Changing a minibinder against a TonB C-terminal domain, variant by variant

The starting design was an 86-residue minibinder that lay with its second strand along an exposed strand of the target, a TonB C-terminal domain-containing protein from Fibrisoma montanum. All the structures and effects on binding described here came from computer prediction, and none was measured.

Target sequence: MAKPRDDKRPATTQPQLARAVIAHVTYPKVMAEGNYAGVVVVTFRIAEDSRVSQVTVHTANRKLNDELTGQLLGKKIQVPDLHPDDVCTVRLRFRH

Starting binder sequence: VPNAYEYLLIFRDAKTGEPIVNALLFLPYPLSKRQVKEDVEEMAEMARDELSKAKAWVVEVRDKNTGKRYFFRWEGGRLEFIKEVN

The predicted pose of the binder on its target:
């Protein structure tokens, strides 16, 4: 069992953030079509309206990047102690 | 400027050579050999159901940025480094 997915988070806000982000993400079609499991690291900011902005998906695959950006950009994420414009980094773990 | 470092992991049954599962890592930083092993362990845990069907398996890790290939073997609950090929 690949649980928990966020066992390296040192602060309470980081585990809540990783969980909130994962809730908006579905398995990318590019990876599912090739039967790939894996990890994609993303960085982003949470704006003052609690919505995801400035998403960077750390791959060289434009289609994969566009897919994950579309899943996250503009999504509302509310976690305690998150400051606007802090850069957030999350490992998106995709199994199966 | 975003960084993109890609690794392809190919898991095969050690006895038959048949593919079991493939995994991809898309990271903003390159991995050392130690970090490659750590991410192999994480991927193996994520794919445990598939990998548990094999008594032993081998993983080839292809660093798409450098062309390096790392080989690890798992058997009896232990993951051992085998070789690095450029």
């Amino acid at each position: 069992m690949a649980k928990p997915r966020d066992d390296k988070r040192p602060a309470t806000t980081q585990p809540q953030l990783a969980r909130a982000v994962i809730a908006h993400v579905t398995y990318p079609k590019v990876m599912a079509e090739g039967n790939y499991a894996g990890v994609v690291v993303v960085t982003f900011r949470i704006a003052e309206d609690s919505r995801v902005s400035q998403v960077t998906v750390h791959t060289a695959n434009r289609k994969l990047n566009d897919e994950l950006t579309g899943q996250l950009l503009g999504k509302k994420i509310q976690v305690p102690d998150l400051h606007p414009d802090d850069v957030c980094t999350v490992r998106l773990r995709f199994r199966h | 400027v975003p960084n993109a470092y890609e690794y392809l992991l190919i898991f095969r049954d050690a006895k038959t050579g048949e593919p079991i599962v493939n995994a991809l890592l898309f990271l903003p930083y390159p991995l050392s050999k130690r970090q490659v092993k750590e991410d192999v362990e994480e991927m193996a845990e994520m794919a445990r159901d598939e990998l548990s069907k094999a008594k032993a398996w081998v993983v080839e890790v292809r660093d798409k940025n450098t062309g390096k290939r790392y080989f690890f073997r798992w058997e009896g609950g232990r993951l051992e480094f085998i070789k690095e090929v450029n």

Binder residues N22, L24 and F26 made backbone hydrogen bonds with target A37, V39 and V41, joining the two sheets edge to edge. Binder L8, N22 and L24 gathered around target Y36, while the ring of binder F26 rested on target V40, T59 and L64. The binder's first helix lay alongside, with D39 and E42 forming salt bridges to target R91, E42 also pairing with R93, and M46 lying against target R93 to R95. Each variant was built on the current lead and compared with it, and every change named is in the binder.

The first change was A23->E, in the pairing strand, where the alanine sat against target A37. This variant ranked far lower, and the starting design remained the current lead. No reliable pose emerged. A plausible reading is that a long, charged side chain had neither room nor a partner in the snug spot a methyl group had filled.

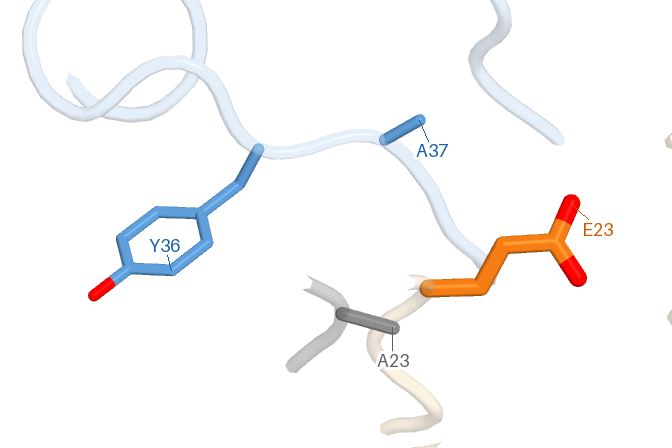
A23->E beside target Y36 and A37, with the old side chain in gray, the new one in orange and target residues in blue. The close-ups each come from a single predicted structure, whose polar contacts are dashed; the discussion ignores those that don't recur across predictions.

Q35->E put a negative charge in the first helix, on a residue that had no consistent contact with the target. Predicted affinity decreased, and the change was dropped. The glutamate found no steady partner either, so the contacts do not explain the loss.

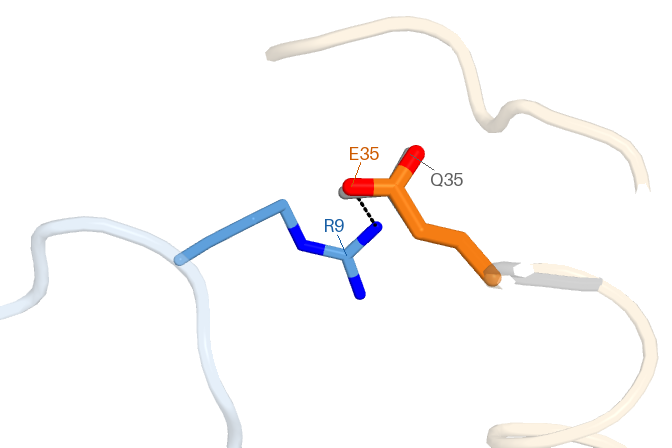
Q35->E near target R9, with the old binder superimposed on the new pose.

Further along that helix came M46->F. The methionine had lain against target R93, F94 and R95, with a backbone hydrogen bond to R95. The variant ranked higher and became the current lead. Phenylalanine kept those interactions and also reached target A37, while binder F26 picked up a contact with target M31. The broad ring probably covered more of the surface between the two target strands, including the nonpolar stems of the arginines.

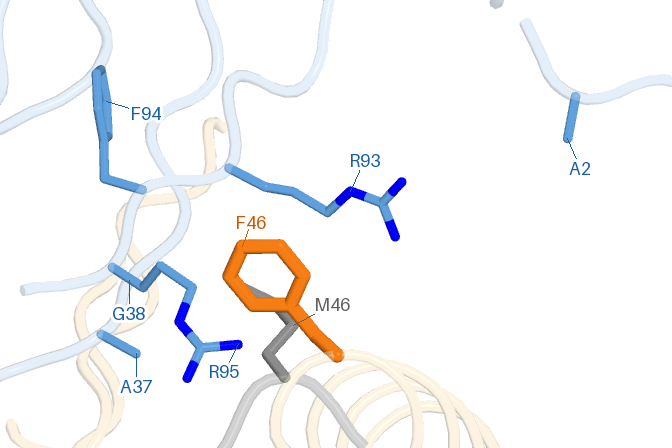
M46->F with target A2, A37, G38, R93, F94 and R95.

Y29->L altered the loop after the pairing strand. The tyrosine had hydrogen bonded to target R91 in the starting design, though it only grazed that residue in the current lead. The variant fell far down the ranking and was discarded. It had no dependable pose, which so light a contact hardly accounts for. The tyrosine may have helped hold the binder's own loop in shape.

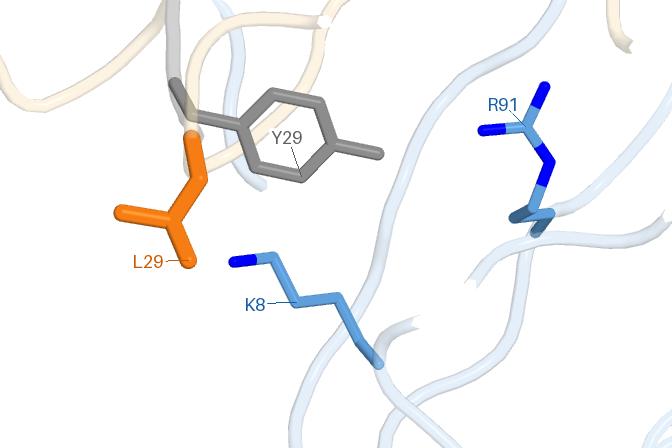
Y29->L near target K8 and R91.

F46->V exchanged the ring that touched target A37 and R93 to R95 for a short, branched side chain. Predicted affinity decreased sharply, so F46 stayed. Valine touched only R95, and the backbone hydrogen bond to it was gone. Binder E42 now leaned on target R93, but binder F26 lost target M31. Valine was probably too short to span a gap that both methionine and phenylalanine could cross.

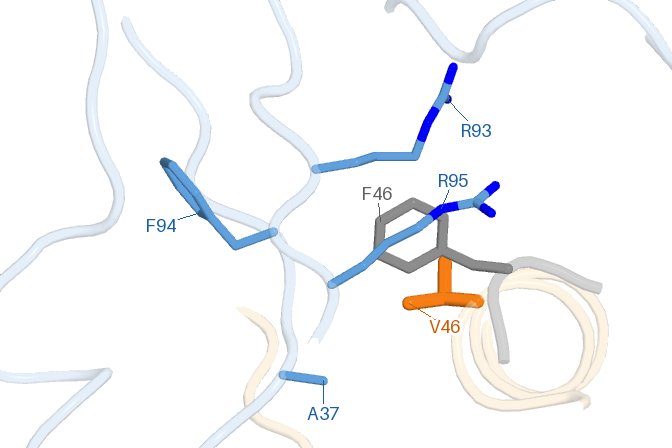
F46->V with target A37, R93, F94 and R95.

At the same position, F46->Y added a hydroxyl to the ring lying on target A37, R93, F94 and R95. This ranked far below the current lead and was not kept. The prediction did not settle on a pose. The hydroxyl may have been crowded, or buried without a hydrogen bond partner. Together with the valine result, that suggested the site needed both reach and a nonpolar tip.

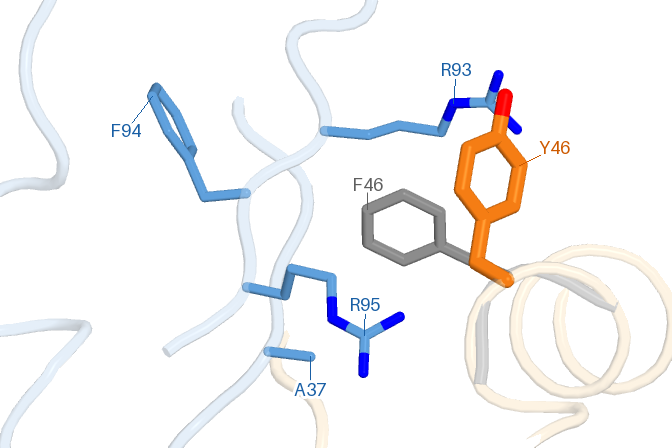
F46->Y superimposed on the earlier design's pose, with target A37, R93, F94 and R95.

P28->R replaced the proline just past the pairing strand, which nestled against target V41 and H58. The result was a large decrease in predicted affinity, and the proline was retained. The binder took up a different pose, with the arginine against target Y27 and H96. Proline is compact and restricts the backbone, and a long, flexible cation probably could not preserve the fit at this end of the strand.

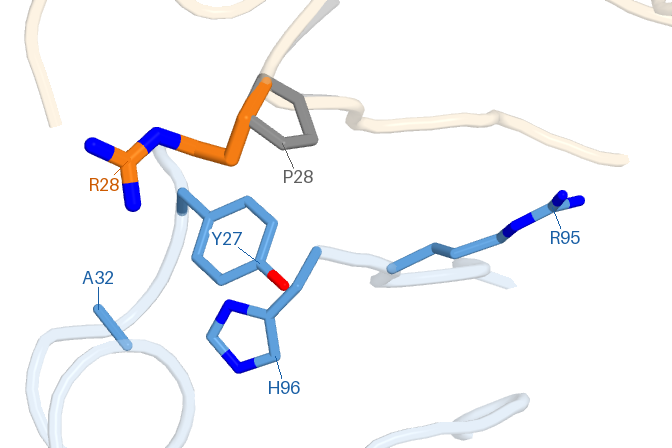
P28->R with target Y27, A32, R95 and H96, the old binder superimposed on the new pose.

One variant combined F26->E with E50->K. F26 had touched target M31, V40, T59 and L64 while its backbone paired with V39 and V41, and E50 had formed a salt bridge with target R95. The pair ranked far lower, and neither change went forward. No trustworthy pose was found. The first change put a charge on a largely nonpolar patch and the second set lysine opposite arginine, so either could have been responsible.

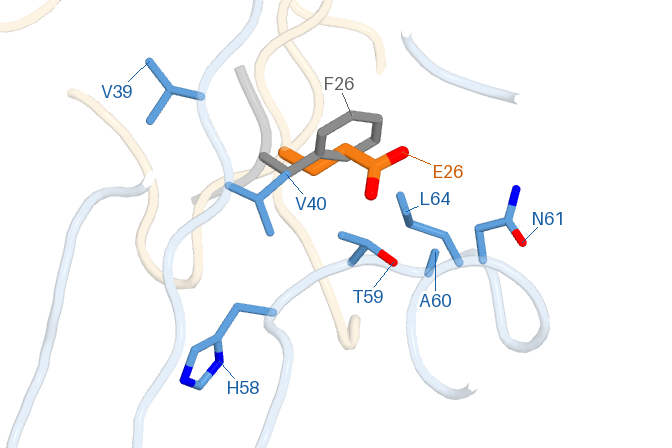
F26->E superimposed on the earlier design's pose, with target V39, V40, H58, T59, A60, N61 and L64.

L27->K and P28->D were also made together. The leucine only brushed target V39, V41, H58 and R91, while the proline sat on V41 and H58. Predicted affinity dropped steeply, leaving the current lead in place. The binder's placement became uncertain. Bringing charged groups close to the target's valines may have been costly, as may losing the proline's stiffness, but this variant could not separate the two changes.

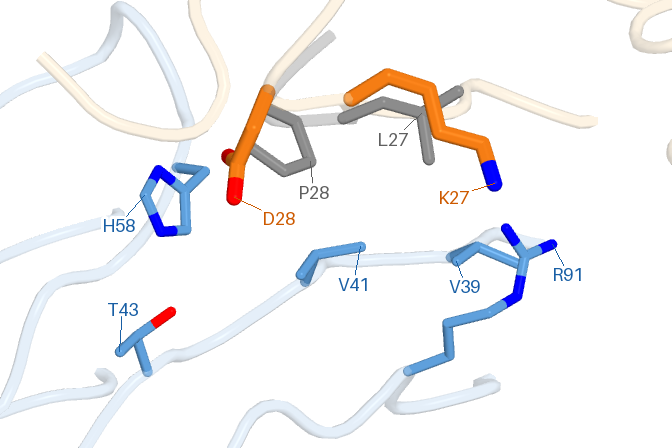
L27->K and P28->D superimposed on the earlier design's pose, with target V39, V41, T43, H58 and R91.

L27->Q then changed that leucine alone, placing a neutral polar group where there had been light contact with target V39, V41, H58 and R91. It ranked much lower and was set aside. Here too there was no convincing pose. The leucine's slight contacts say little about why, though it may have packed within the binder and supported the pairing strand.

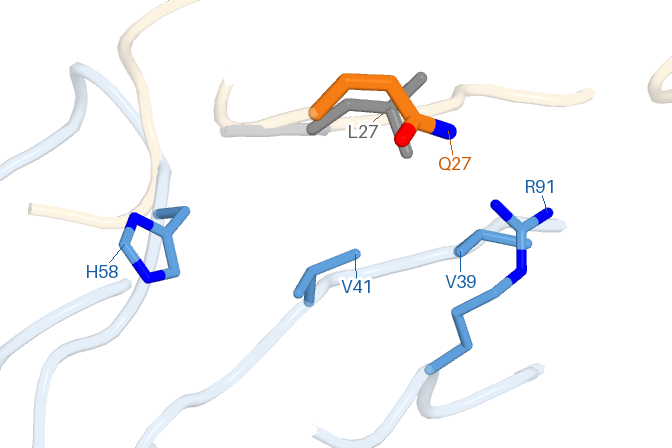
L27->Q superimposed on the earlier design's pose, with target V39, V41, H58 and R91.

F26->K placed a lysine where the ring had met target M31, V40, T59 and L64. Predicted affinity decreased greatly, and F26 was kept. The variant had no well-defined pose. Lysine can make the same backbone hydrogen bonds in principle, so the likely problem was the side chain, a flexible, charged group in place of a flat, nonpolar one.

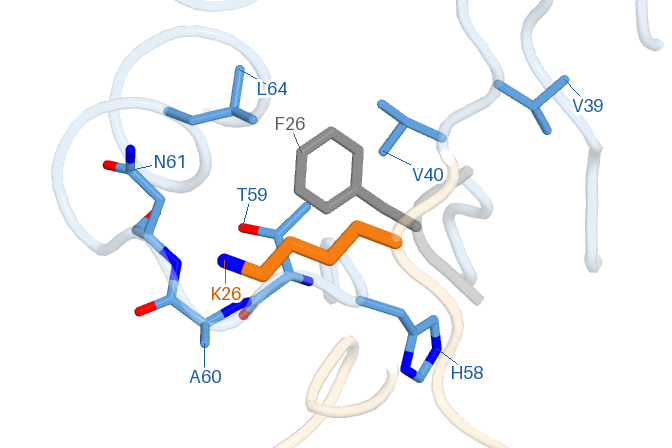
F26->K superimposed on the earlier design's pose, with target V39, V40, H58, T59, A60, N61 and L64.

Two aromatic residues came in with L27->F and E42->Y. L27 had been in glancing contact with target V39, V41, H58 and R91, and E42 had made salt bridges with target R91 and R93. The ranking put this variant far behind the current lead, and both changes were dropped. No credible pose resulted. Tyrosine could not supply the charge that paired with the arginines, and phenylalanine may have crowded the leucine's space, but their separate effects are unknown.

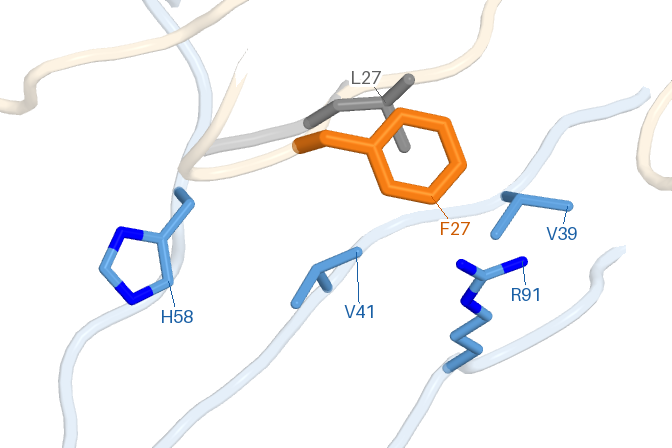
L27->F with target V39, V41, H58 and R91.

M43->V shortened a helix residue that, in the current lead, only skimmed target A37 and V39. Predicted affinity increased, and this variant, carrying both V43 and F46, took over as the current lead. The valine itself had no steady target contact. Binder F46, however, now lay on target G38 and V39 and no longer on F94, and binder F26 lost target M31. The benefit seems to have been indirect, with the smaller residue perhaps letting its neighbor one turn along the helix settle onto the target strand.

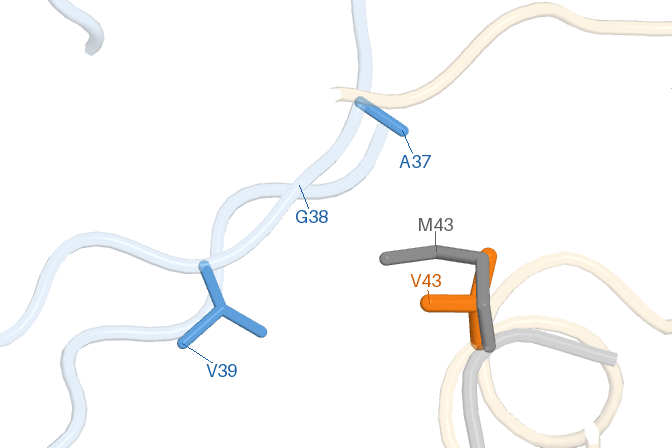
M43->V with target A37, G38 and V39.

F46->M and A47->E came as a pair, the first restoring the original methionine. F46 had been touching target G38, V39, R93 and R95, with a backbone hydrogen bond to R95, whereas A47 had no regular contact. The variant ranked higher and became the current lead, with V43, M46 and E47 carried forward. Methionine still covered G38, V39 and R93 but gave up R95. The glutamate lay against target A37, R95 and H96, hydrogen bonding to H96 through both side chain and backbone. Its length and acidic tip plausibly suited this basic end of the target, although neither change was made alone on that lead, so the gain belongs to the pair.

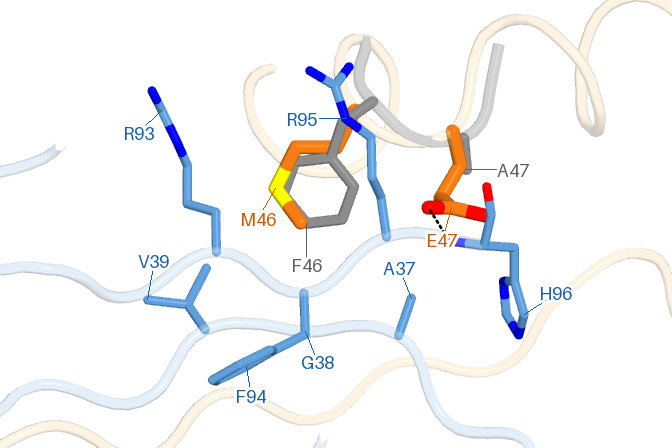
F46->M and A47->E with target A37, G38, V39, R93, F94, R95 and H96.

Next were F26->L and E42->V. The phenylalanine had rested on target V40, T59 and L64, with its backbone bonded to V39 and V41, and the glutamate had paired with target R91 and R93. A large decrease in predicted affinity followed, and the current lead stood. The pose could not be assigned with confidence. The variant had given up both the ring and the charge behind those salt bridges, and either loss might have been enough.

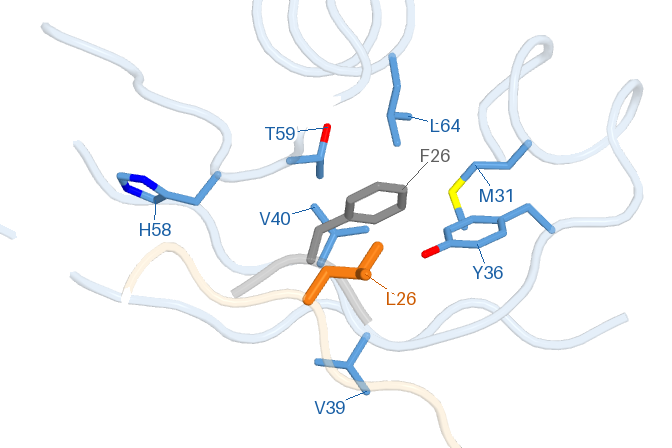
F26->L with target M31, Y36, V39, V40, H58, T59 and L64.

E47->H swapped out the glutamate that touched target A37, R95 and H96 and hydrogen bonded to H96. It ranked far lower, so E47 stayed. Histidine touched only R95. At the other side of the interface, binder L8 and N22 lost target Y36, and N22 lost its backbone bond to target A37. New salt bridges from binder D39 to target R9 and from binder E50 to target R95, plus a backbone bond from binder M46 to R95, did not compensate. This suggested that the glutamate's hold on H96 also helped keep the nearby end of the strand pairing seated.

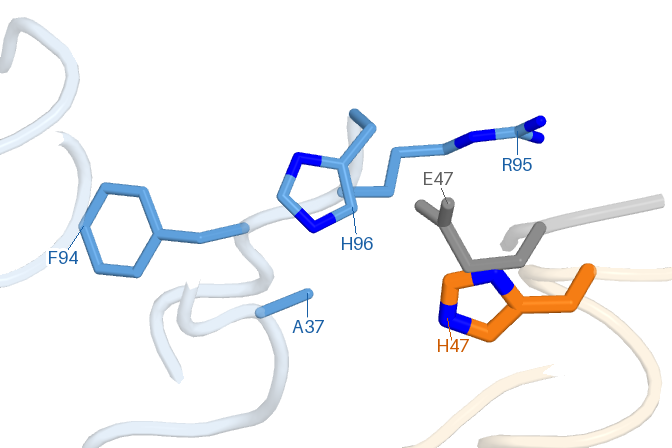
E47->H with target A37, F94, R95 and H96.

F26->L was then made by itself, putting a smaller nonpolar side chain where the ring met target V40, T59 and L64. Predicted affinity decreased substantially, and the change was rejected. No reliable pose appeared, even with E42 intact. Since leucine fared poorly just as the charged replacements had, being hydrophobic was apparently not enough, and the ring's size and flat shape probably mattered.

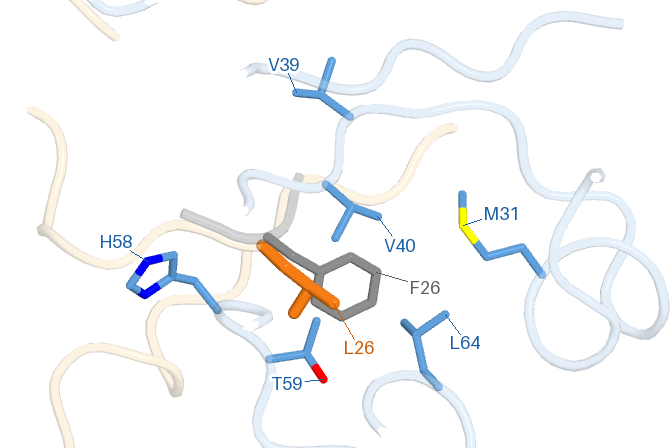
F26->L superimposed on the earlier design's pose, with target M31, V39, V40, H58, T59 and L64.

The best design overall was the one produced by F46->M and A47->E. With position 46 back at methionine, it differed from the start only by M43->V and A47->E. It ranked far higher than the starting design and had a confidently predicted interface.

Final binder sequence: VPNAYEYLLIFRDAKTGEPIVNALLFLPYPLSKRQVKEDVEEVAEMERDELSKAKAWVVEVRDKNTGKRYFFRWEGGRLEFIKEVN

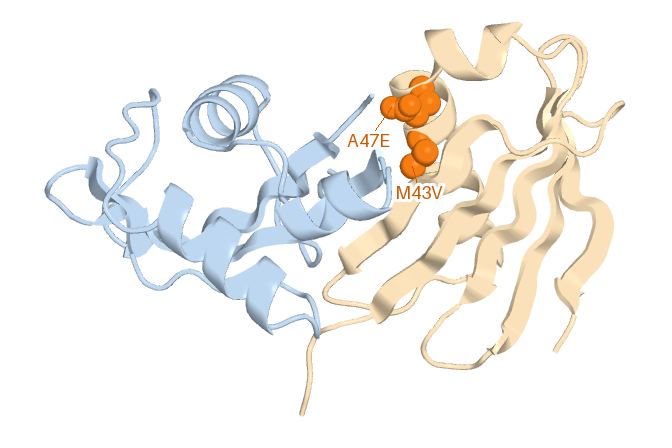
The whole final complex, with the target in pale blue, the binder in pale orange and the side chains that differ from the start as orange spheres.

For this target, the predictions favor a binder strand that pairs with the backbone of target A37, V39 and V41, with binder L8, N22 and L24 around target Y36. They favor a small residue at binder position 23, phenylalanine at 26 against target V40, T59 and L64, and proline at 28 against target V41 and H58. Binder L27 and Y29 appear worth keeping despite their light contacts. Charged residues along this stretch, and leucine in place of F26, are best avoided.

On the helix, the favored arrangement has acidic residues at binder positions 39 and 42 facing target R91 and R93, although neither was changed alone. Position 43 did better as valine than as methionine. Position 46 called for a long nonpolar side chain, methionine or phenylalanine, and position 47 for a glutamate reaching target R95 and H96. The predictions argue against valine or tyrosine at 46, histidine at 47, and an added acid at 35, where it had no steady partner on the target.